Substitutions in a nanobody directed at ribosomal protein uL24

The target was the bacterial large ribosomal subunit protein uL24: MSVARIKKNDMVIAIAGDNAGKTGKVLRVLPKKGKAVVQGLNMVKKAIRRSQAAPDGGFADREAPIDLSNLMPYDPDTKKGVRIRRVQEGDKTVRKSKASGKNLD

The starting nanobody, numbered sequentially along its chain, was: QVQLVESGGGLVQAGGSLRLSCAASGAVSELFAMTWFRQAPGKEREFVAAVVLDTGITTYLPSVKGRFTISRDNAKNTVYLQMSSLKPEDTAVYYCGGVVPPPIPGGEPIKYWGQGTQVTVSS

All structures and changes in binding described here were predicted by computation, and none was measured.

1. The first mutant changed Pro101 to Asn in CDR3, where the proline had rested against target Ile13 and Tyr74. The predicted interaction with the target was greatly weakened, and the starting design remained the current lead. No reliable binding pose emerged. In this version of the loop, a flexible, polar residue may have been a poor replacement for a rigid, nonpolar ring.

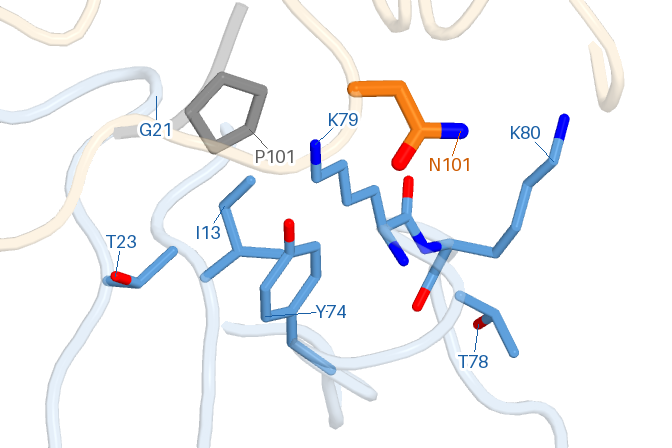
Pro101 to Asn, overlaid on the earlier pose near target Ile13, Tyr74, Lys79 and Lys80, with the old side chain gray, the new one orange and target residues blue. Dashes in these pictures mark polar contacts in a single prediction; the text follows the consensus of the predictions, so the two can differ.

2. This mutant combined Phe32 to Ile in CDR1 with Val52 to Phe in CDR2. Phe32 had lain against target Ile13, Lys80 and Gly81, and Val52 against target Ile15 and Met72. The binder likely ranked far below the current lead, and could not be placed with confidence. Both positions stayed hydrophobic, suggesting that side-chain shape mattered at one or both.

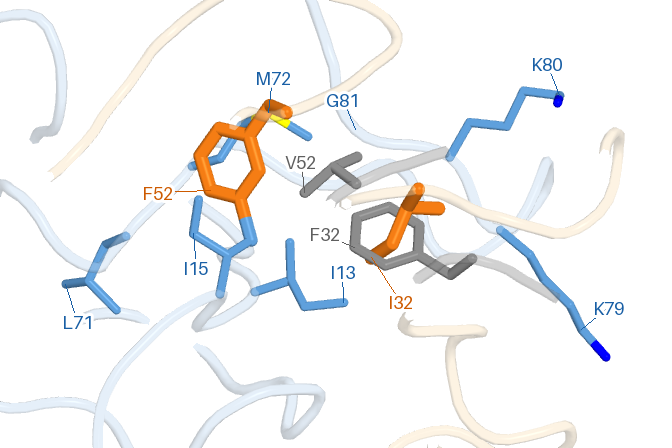
Phe32 to Ile and Val52 to Phe, with target Ile13, Ile15, Met72 and Lys80.

3. Ile57 to Val in CDR2 was paired with Pro105 to Ile in CDR3. Ile57 had grazed target Ile15 and Met72, and Pro105 target Thr23 and Gly24. Together the substitutions were predicted to hinder binding severely, leaving no dependable pose. Such slight contacts did not explain the loss, though removing a proline could have altered the loop's shape.

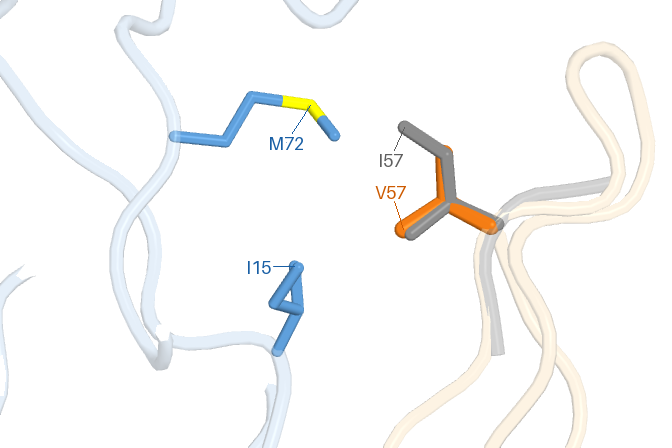
Ile57 to Val, overlaid on the earlier pose beside target Ile15 and Met72.

4. Three CDR3 substitutions came together: Pro101 to Glu, Gly106 to Met and Ile110 to Val. Pro101 had contacted target Ile13 and Tyr74, while Gly106 and Ile110 had only brushed target Thr23 and Ala20, respectively. Affinity was estimated to be much lower than that of the current lead, and the pose was uncertain. A charge beside nonpolar surface could have been responsible, as could the loss of glycine's flexibility.

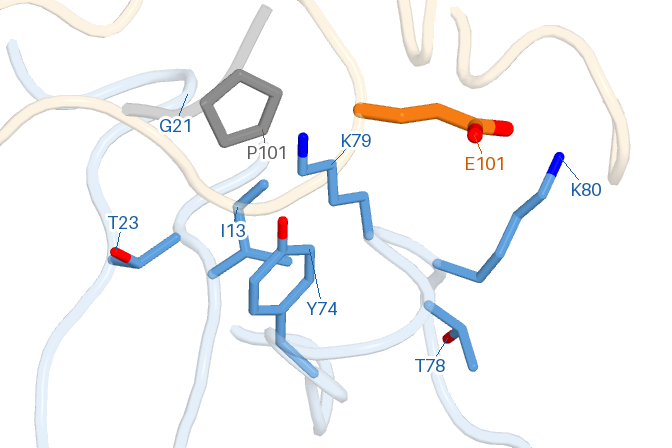
Pro101 to Glu, overlaid on the earlier pose near target Ile13, Tyr74, Lys79 and Lys80.

5. Phe32 to Tyr was combined with Gly106 to Trp. The phenylalanine had sat against target Ile13, Lys80 and Gly81, and the glycine at the edge of target Thr23. In the prediction, the binder might well have bound far less avidly, and no convincing complex formed. Either the added hydroxyl or the bulky indole may have been hard to accommodate.

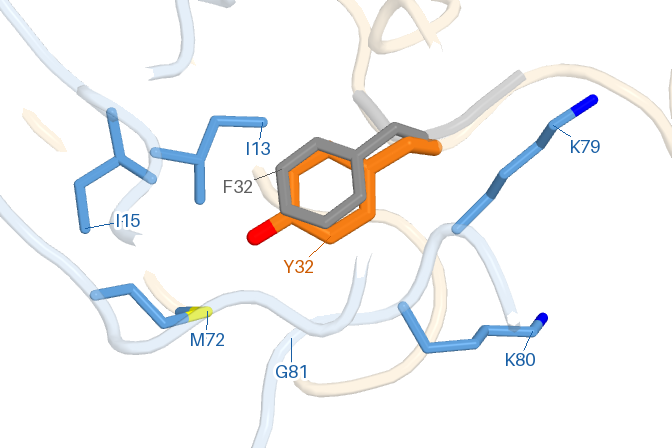
Phe32 to Tyr, overlaid on the earlier pose among target Ile13, Ile15, Lys80 and Gly81.

6. Phe32 to Tyr was next joined by Ala50 to Gly and Thr59 to Arg, both in CDR2. Beside the Phe32 contacts with target Ile13, Lys80 and Gly81, Ala50 had skimmed target Ile15, and Thr59 had hydrogen-bonded to the Ile15 backbone while touching Ile15 and Ala16. The computed consequence was sharply weakened binding, without a trustworthy pose. Arginine was probably too long to reproduce the threonine's bond, although its effect was not isolated.

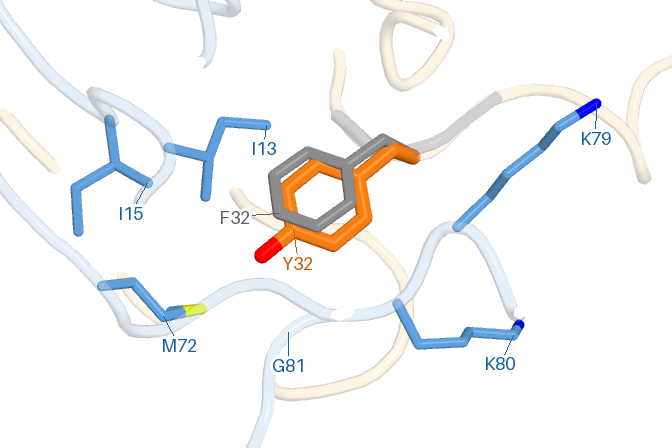
Phe32 to Tyr, overlaid on the earlier pose near target Ile13, Met72, Lys80 and Gly81.

7. This mutant carried Phe32 to Tyr and, in CDR3, Pro109 to Ala. Phe32 had covered target Ile13, Lys80 and Gly81, and Pro109 target Gly21 and Lys22. The modelled interaction was much weakened, and the binder's position was unresolved. The recurring tyrosine fell under suspicion, but alanine would also have offered less surface and rigidity than proline.

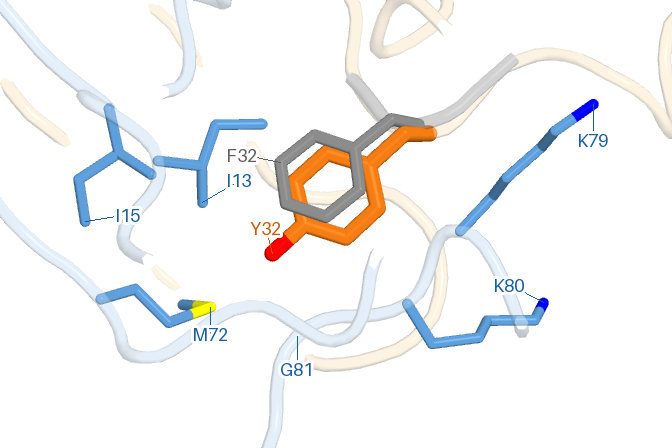
Phe32 to Tyr, overlaid on the earlier pose with target Ile13, Lys79, Lys80 and Gly81.

8. Gly107 to Trp and Pro109 to Trp were introduced in CDR3. Gly107 had made no consistent target contact, whereas Pro109 had leaned on target Gly21 and Lys22. The mutant was predicted to rank well below the current lead and lacked a credible pose. Two large rings may have crowded the interface or distorted a loop shaped by glycine and proline.

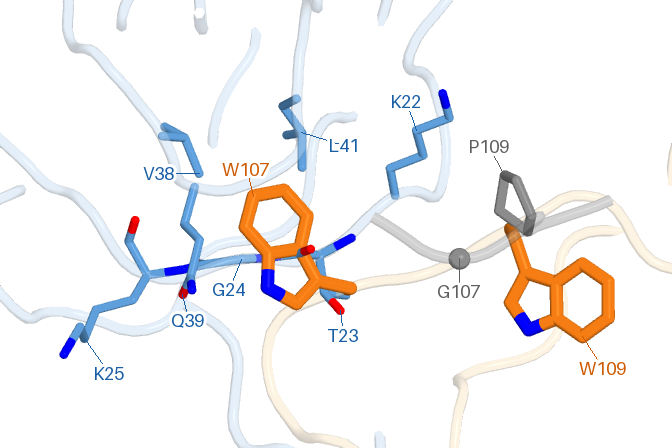
Gly107 to Trp and Pro109 to Trp, overlaid on the earlier pose near target Lys22, Thr23 and Gln39.

9. Phe32 to Gly, Ile57 to Val and Pro102 to Val altered all three CDRs. Phe32 had engaged target Ile13, Lys80 and Gly81; Ile57 had lightly touched target Ile15 and Met72, and Pro102 target Gly21 and Thr23. The set was predicted to impair binding heavily, and no firm pose was found. Deleting the aromatic ring, the best-connected of the three side chains, was a plausible but unproven cause.

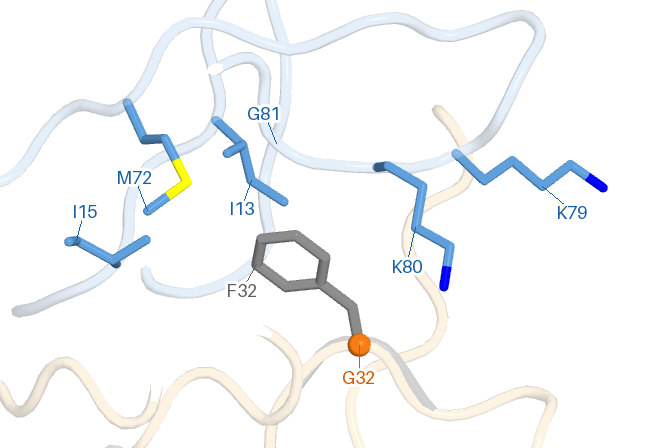
Phe32 to Gly, overlaid on the earlier pose among target Ile13, Ile15, Lys80 and Gly81.

10. Thr59 to Ile was tested alone. The threonine had met the target loop at Ile15 and Ala16, hydrogen-bonding to the Ile15 backbone. Estimated affinity fell far below that of the current lead, still the starting design, and the pose became unreliable. Isoleucine is branched like threonine but has no hydroxyl, so the lost hydrogen bond was the likely reason.

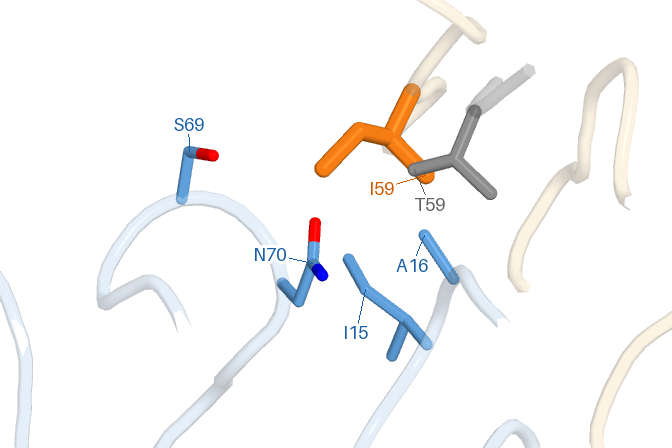
Thr59 to Ile, with target Ile15, Ala16, Ser69 and Asn70.

11. Ala33 to Met lengthened a CDR1 side chain that had made no lasting contact with the target. The binder might well have bound more avidly, according to the prediction, and this mutant became the current lead. Met33 reached target Ile15 and Ala20. Its flexible, nonpolar chain probably filled space that alanine had left empty.

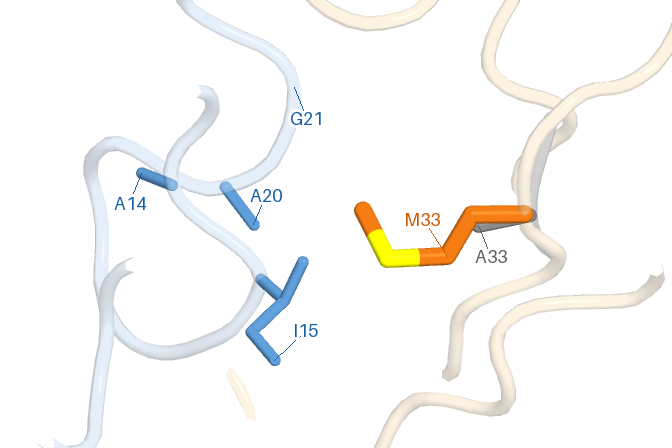
Ala33 to Met, with target Ala14, Ile15, Ala20 and Gly21.

12. Val99 to Ile, Pro102 to Val and Ile110 to Gln were added in CDR3. In the current lead, Val99 had contacted target Gly21, Pro102 had no stable contact, and Ile110 had grazed target Ala20. The predicted consequence was strengthened binding, and all three were carried forward. Ile99 settled against target Ala20, Val102 brushed target Thr23, and Gln110 made no persistent contact. Binder Glu108 gained a salt bridge to target Lys22 as Pro109 lost its contact there, while binder Asp54 and Thr55 gained packing against target Lys80 and Met72, respectively. The benefit may have come from a resettling of the interface, and could not be assigned to one substitution.

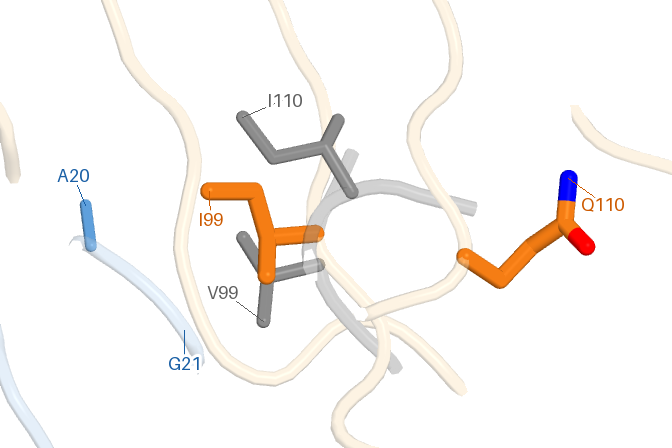
Val99 to Ile and Ile110 to Gln, with target Ala20 and Gly21.

13. This mutant combined Phe32 to Asn, Val52 to Ile and Gly107 to Leu. Phe32 by now spanned target Ile13, Ile15, Tyr74, Lys80 and Gly81; Val52 contacted target Ile15 and Met72, and Gly107 skimmed target Lys22. The predicted interaction was greatly weakened, and the current lead stood. Asn32 made only glancing contacts, Ile52 kept Ile15 but lost Met72, and Leu107 still only grazed Lys22. Binder Glu108 gained packing on target Lys22, but Met33, Thr55 and Pro101 each lost a contact. A small amide probably could not replace the ring's broad nonpolar face.

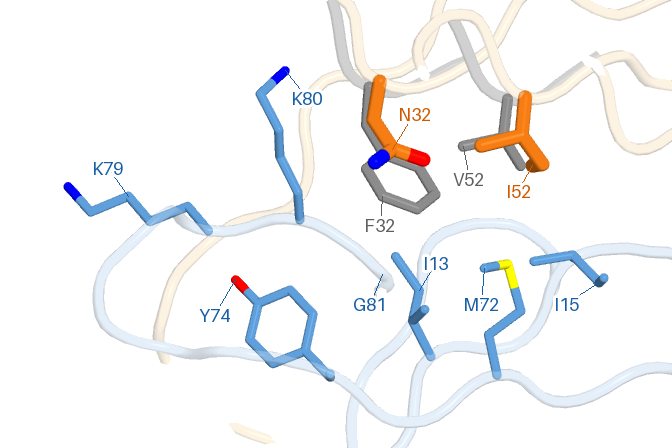
Phe32 to Asn and Val52 to Ile, with target Ile13, Ile15, Met72, Tyr74 and Lys80.

14. Phe32 to Tyr, Pro101 to Phe and Gly106 to His were made together. Phe32 had held the same broad patch, Pro101 had touched target Ile13 and Tyr74, and Gly106 had formed a backbone-to-backbone hydrogen bond with target Thr23. The binder likely ranked far below the current lead. Tyr32 hydrogen-bonded to the backbone of target Gly81 but lost Ile15 and Tyr74, Phe101 found no steady partner, and His106 exchanged the Thr23 bond for contact with target Gln39. The backbone of binder Val102 bonded to target Tyr74, while Val52 and Thr55 lost target Met72. The new hydrogen bonds apparently did not repay these losses.

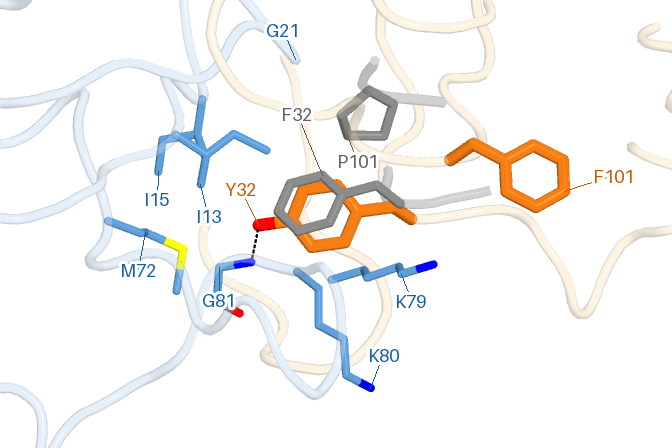
Phe32 to Tyr and Pro101 to Phe, with target Ile13, Ile15, Lys80 and Gly81.

15. Val100 to Ala was paired with Pro101 to Asn in CDR3. Val100 had made no regular target contact, and Pro101 had rested on target Ile13 and Tyr74. The pair was predicted to help binding and gave the new current lead. Ala100 remained out of contact, while Asn101 lay against target Lys79 and Lys80. Binder Val102 now packed against target Thr23 and Tyr74, its backbone hydrogen-bonding to the latter, although binder Phe32, Met33 and Thr55 lost target Tyr74, Ala20 and Met72, respectively. Since Asn101 alone had fared badly in the starting design, its value probably depended on Ala100 or the earlier substitutions allowing the loop to rearrange.

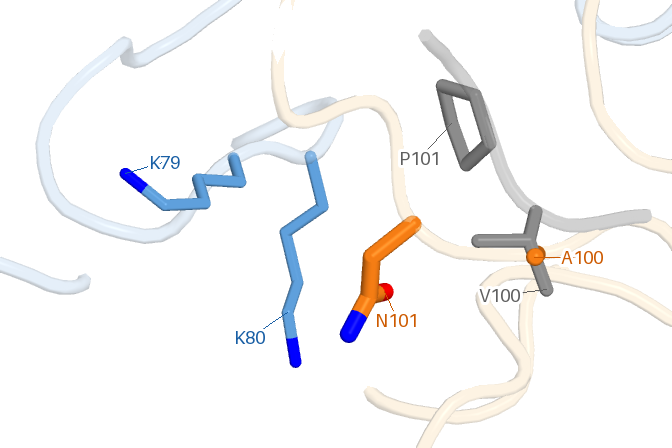
Pro101 to Asn and Val100 to Ala beside target Lys79 and Lys80, with the old binder overlaid on the new pose.

16. Thr55 to Tyr in CDR2 was combined with Asn101 to Gly. Thr55 had lain against target Arg83 and hydrogen-bonded to it through its own backbone, and Asn101 had contacted target Lys79 and Lys80. Affinity was estimated to be much lower than that of the current lead. Tyr55 touched target Met72, Val82 and Arg83 without the hydrogen bond, and Gly101 hardly reached the lysines. Binder Met33 regained target Ala20, but Asp54 lost its salt bridge to target Lys80, and Val102 its packing on target Tyr74. The added aromatic surface seemingly could not offset a looser hold around the lysines.

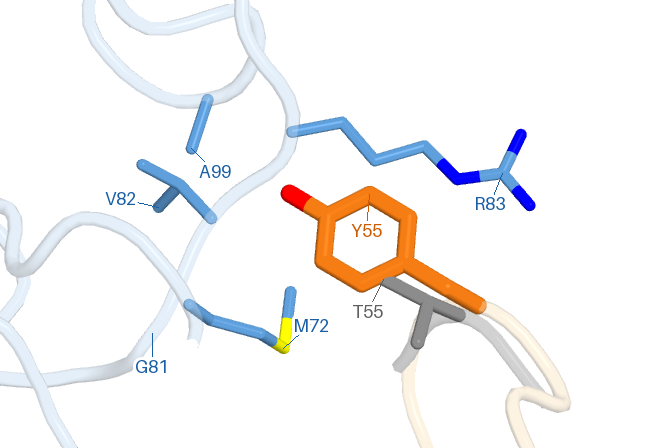
Thr55 to Tyr, with target Met72, Gly81, Val82 and Arg83.

The best design was mutant 15, which carried Met33, Ile99, Ala100, Asn101, Val102 and Gln110. It had a confidently modelled interface and was predicted to bind far better than the starting nanobody.

Its sequence was: QVQLVESGGGLVQAGGSLRLSCAASGAVSELFMMTWFRQAPGKEREFVAAVVLDTGITTYLPSVKGRFTISRDNAKNTVYLQMSSLKPEDTAVYYCGGIANVPIPGGEPQKYWGQGTQVTVSS

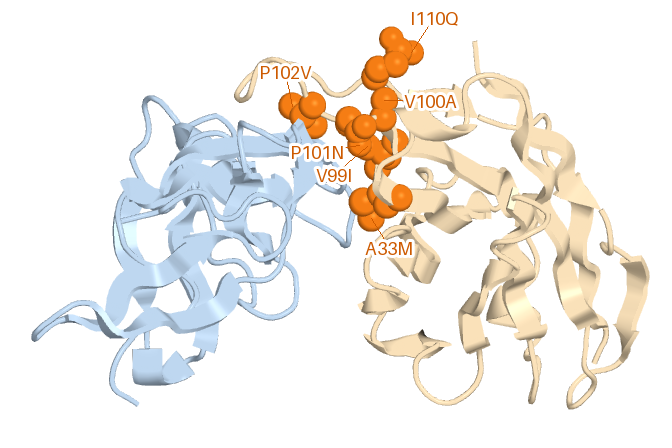
The final complex, with the target pale blue, the binder pale orange and side chains that differ from the start as orange spheres.

The predictions favored nonpolar cover over target Ile13, Ile15 and Met72, supplied by binder Phe32, Met33, Val52 and Ile57, with framework Phe47 on target Ala16 and Gly17 and Ile99 on target Ala20 and Gly21. Around this patch they favored well-placed polar groups: binder Thr59 bonded to the backbone of target Ile15, Asp54 paired with target Lys80, and the Thr55 backbone bonded to target Arg83. In CDR3, they favored Asn101 against target Lys79 and Lys80, though only in the remodelled loop, and Val102 against target Thr23 and Tyr74, with backbone hydrogen bonds to Tyr74 and Lys79.

The predictions argued against removing the hydroxyl at binder position 59. Every mutant that replaced Phe32, or put bulk at Gly106, Gly107 or Pro109, also fared much worse, although those substitutions were never tested alone. The one gain traceable to a single substitution came from extending a small, noncontacting side chain toward the target's hydrophobic surface while leaving the anchoring residues in place.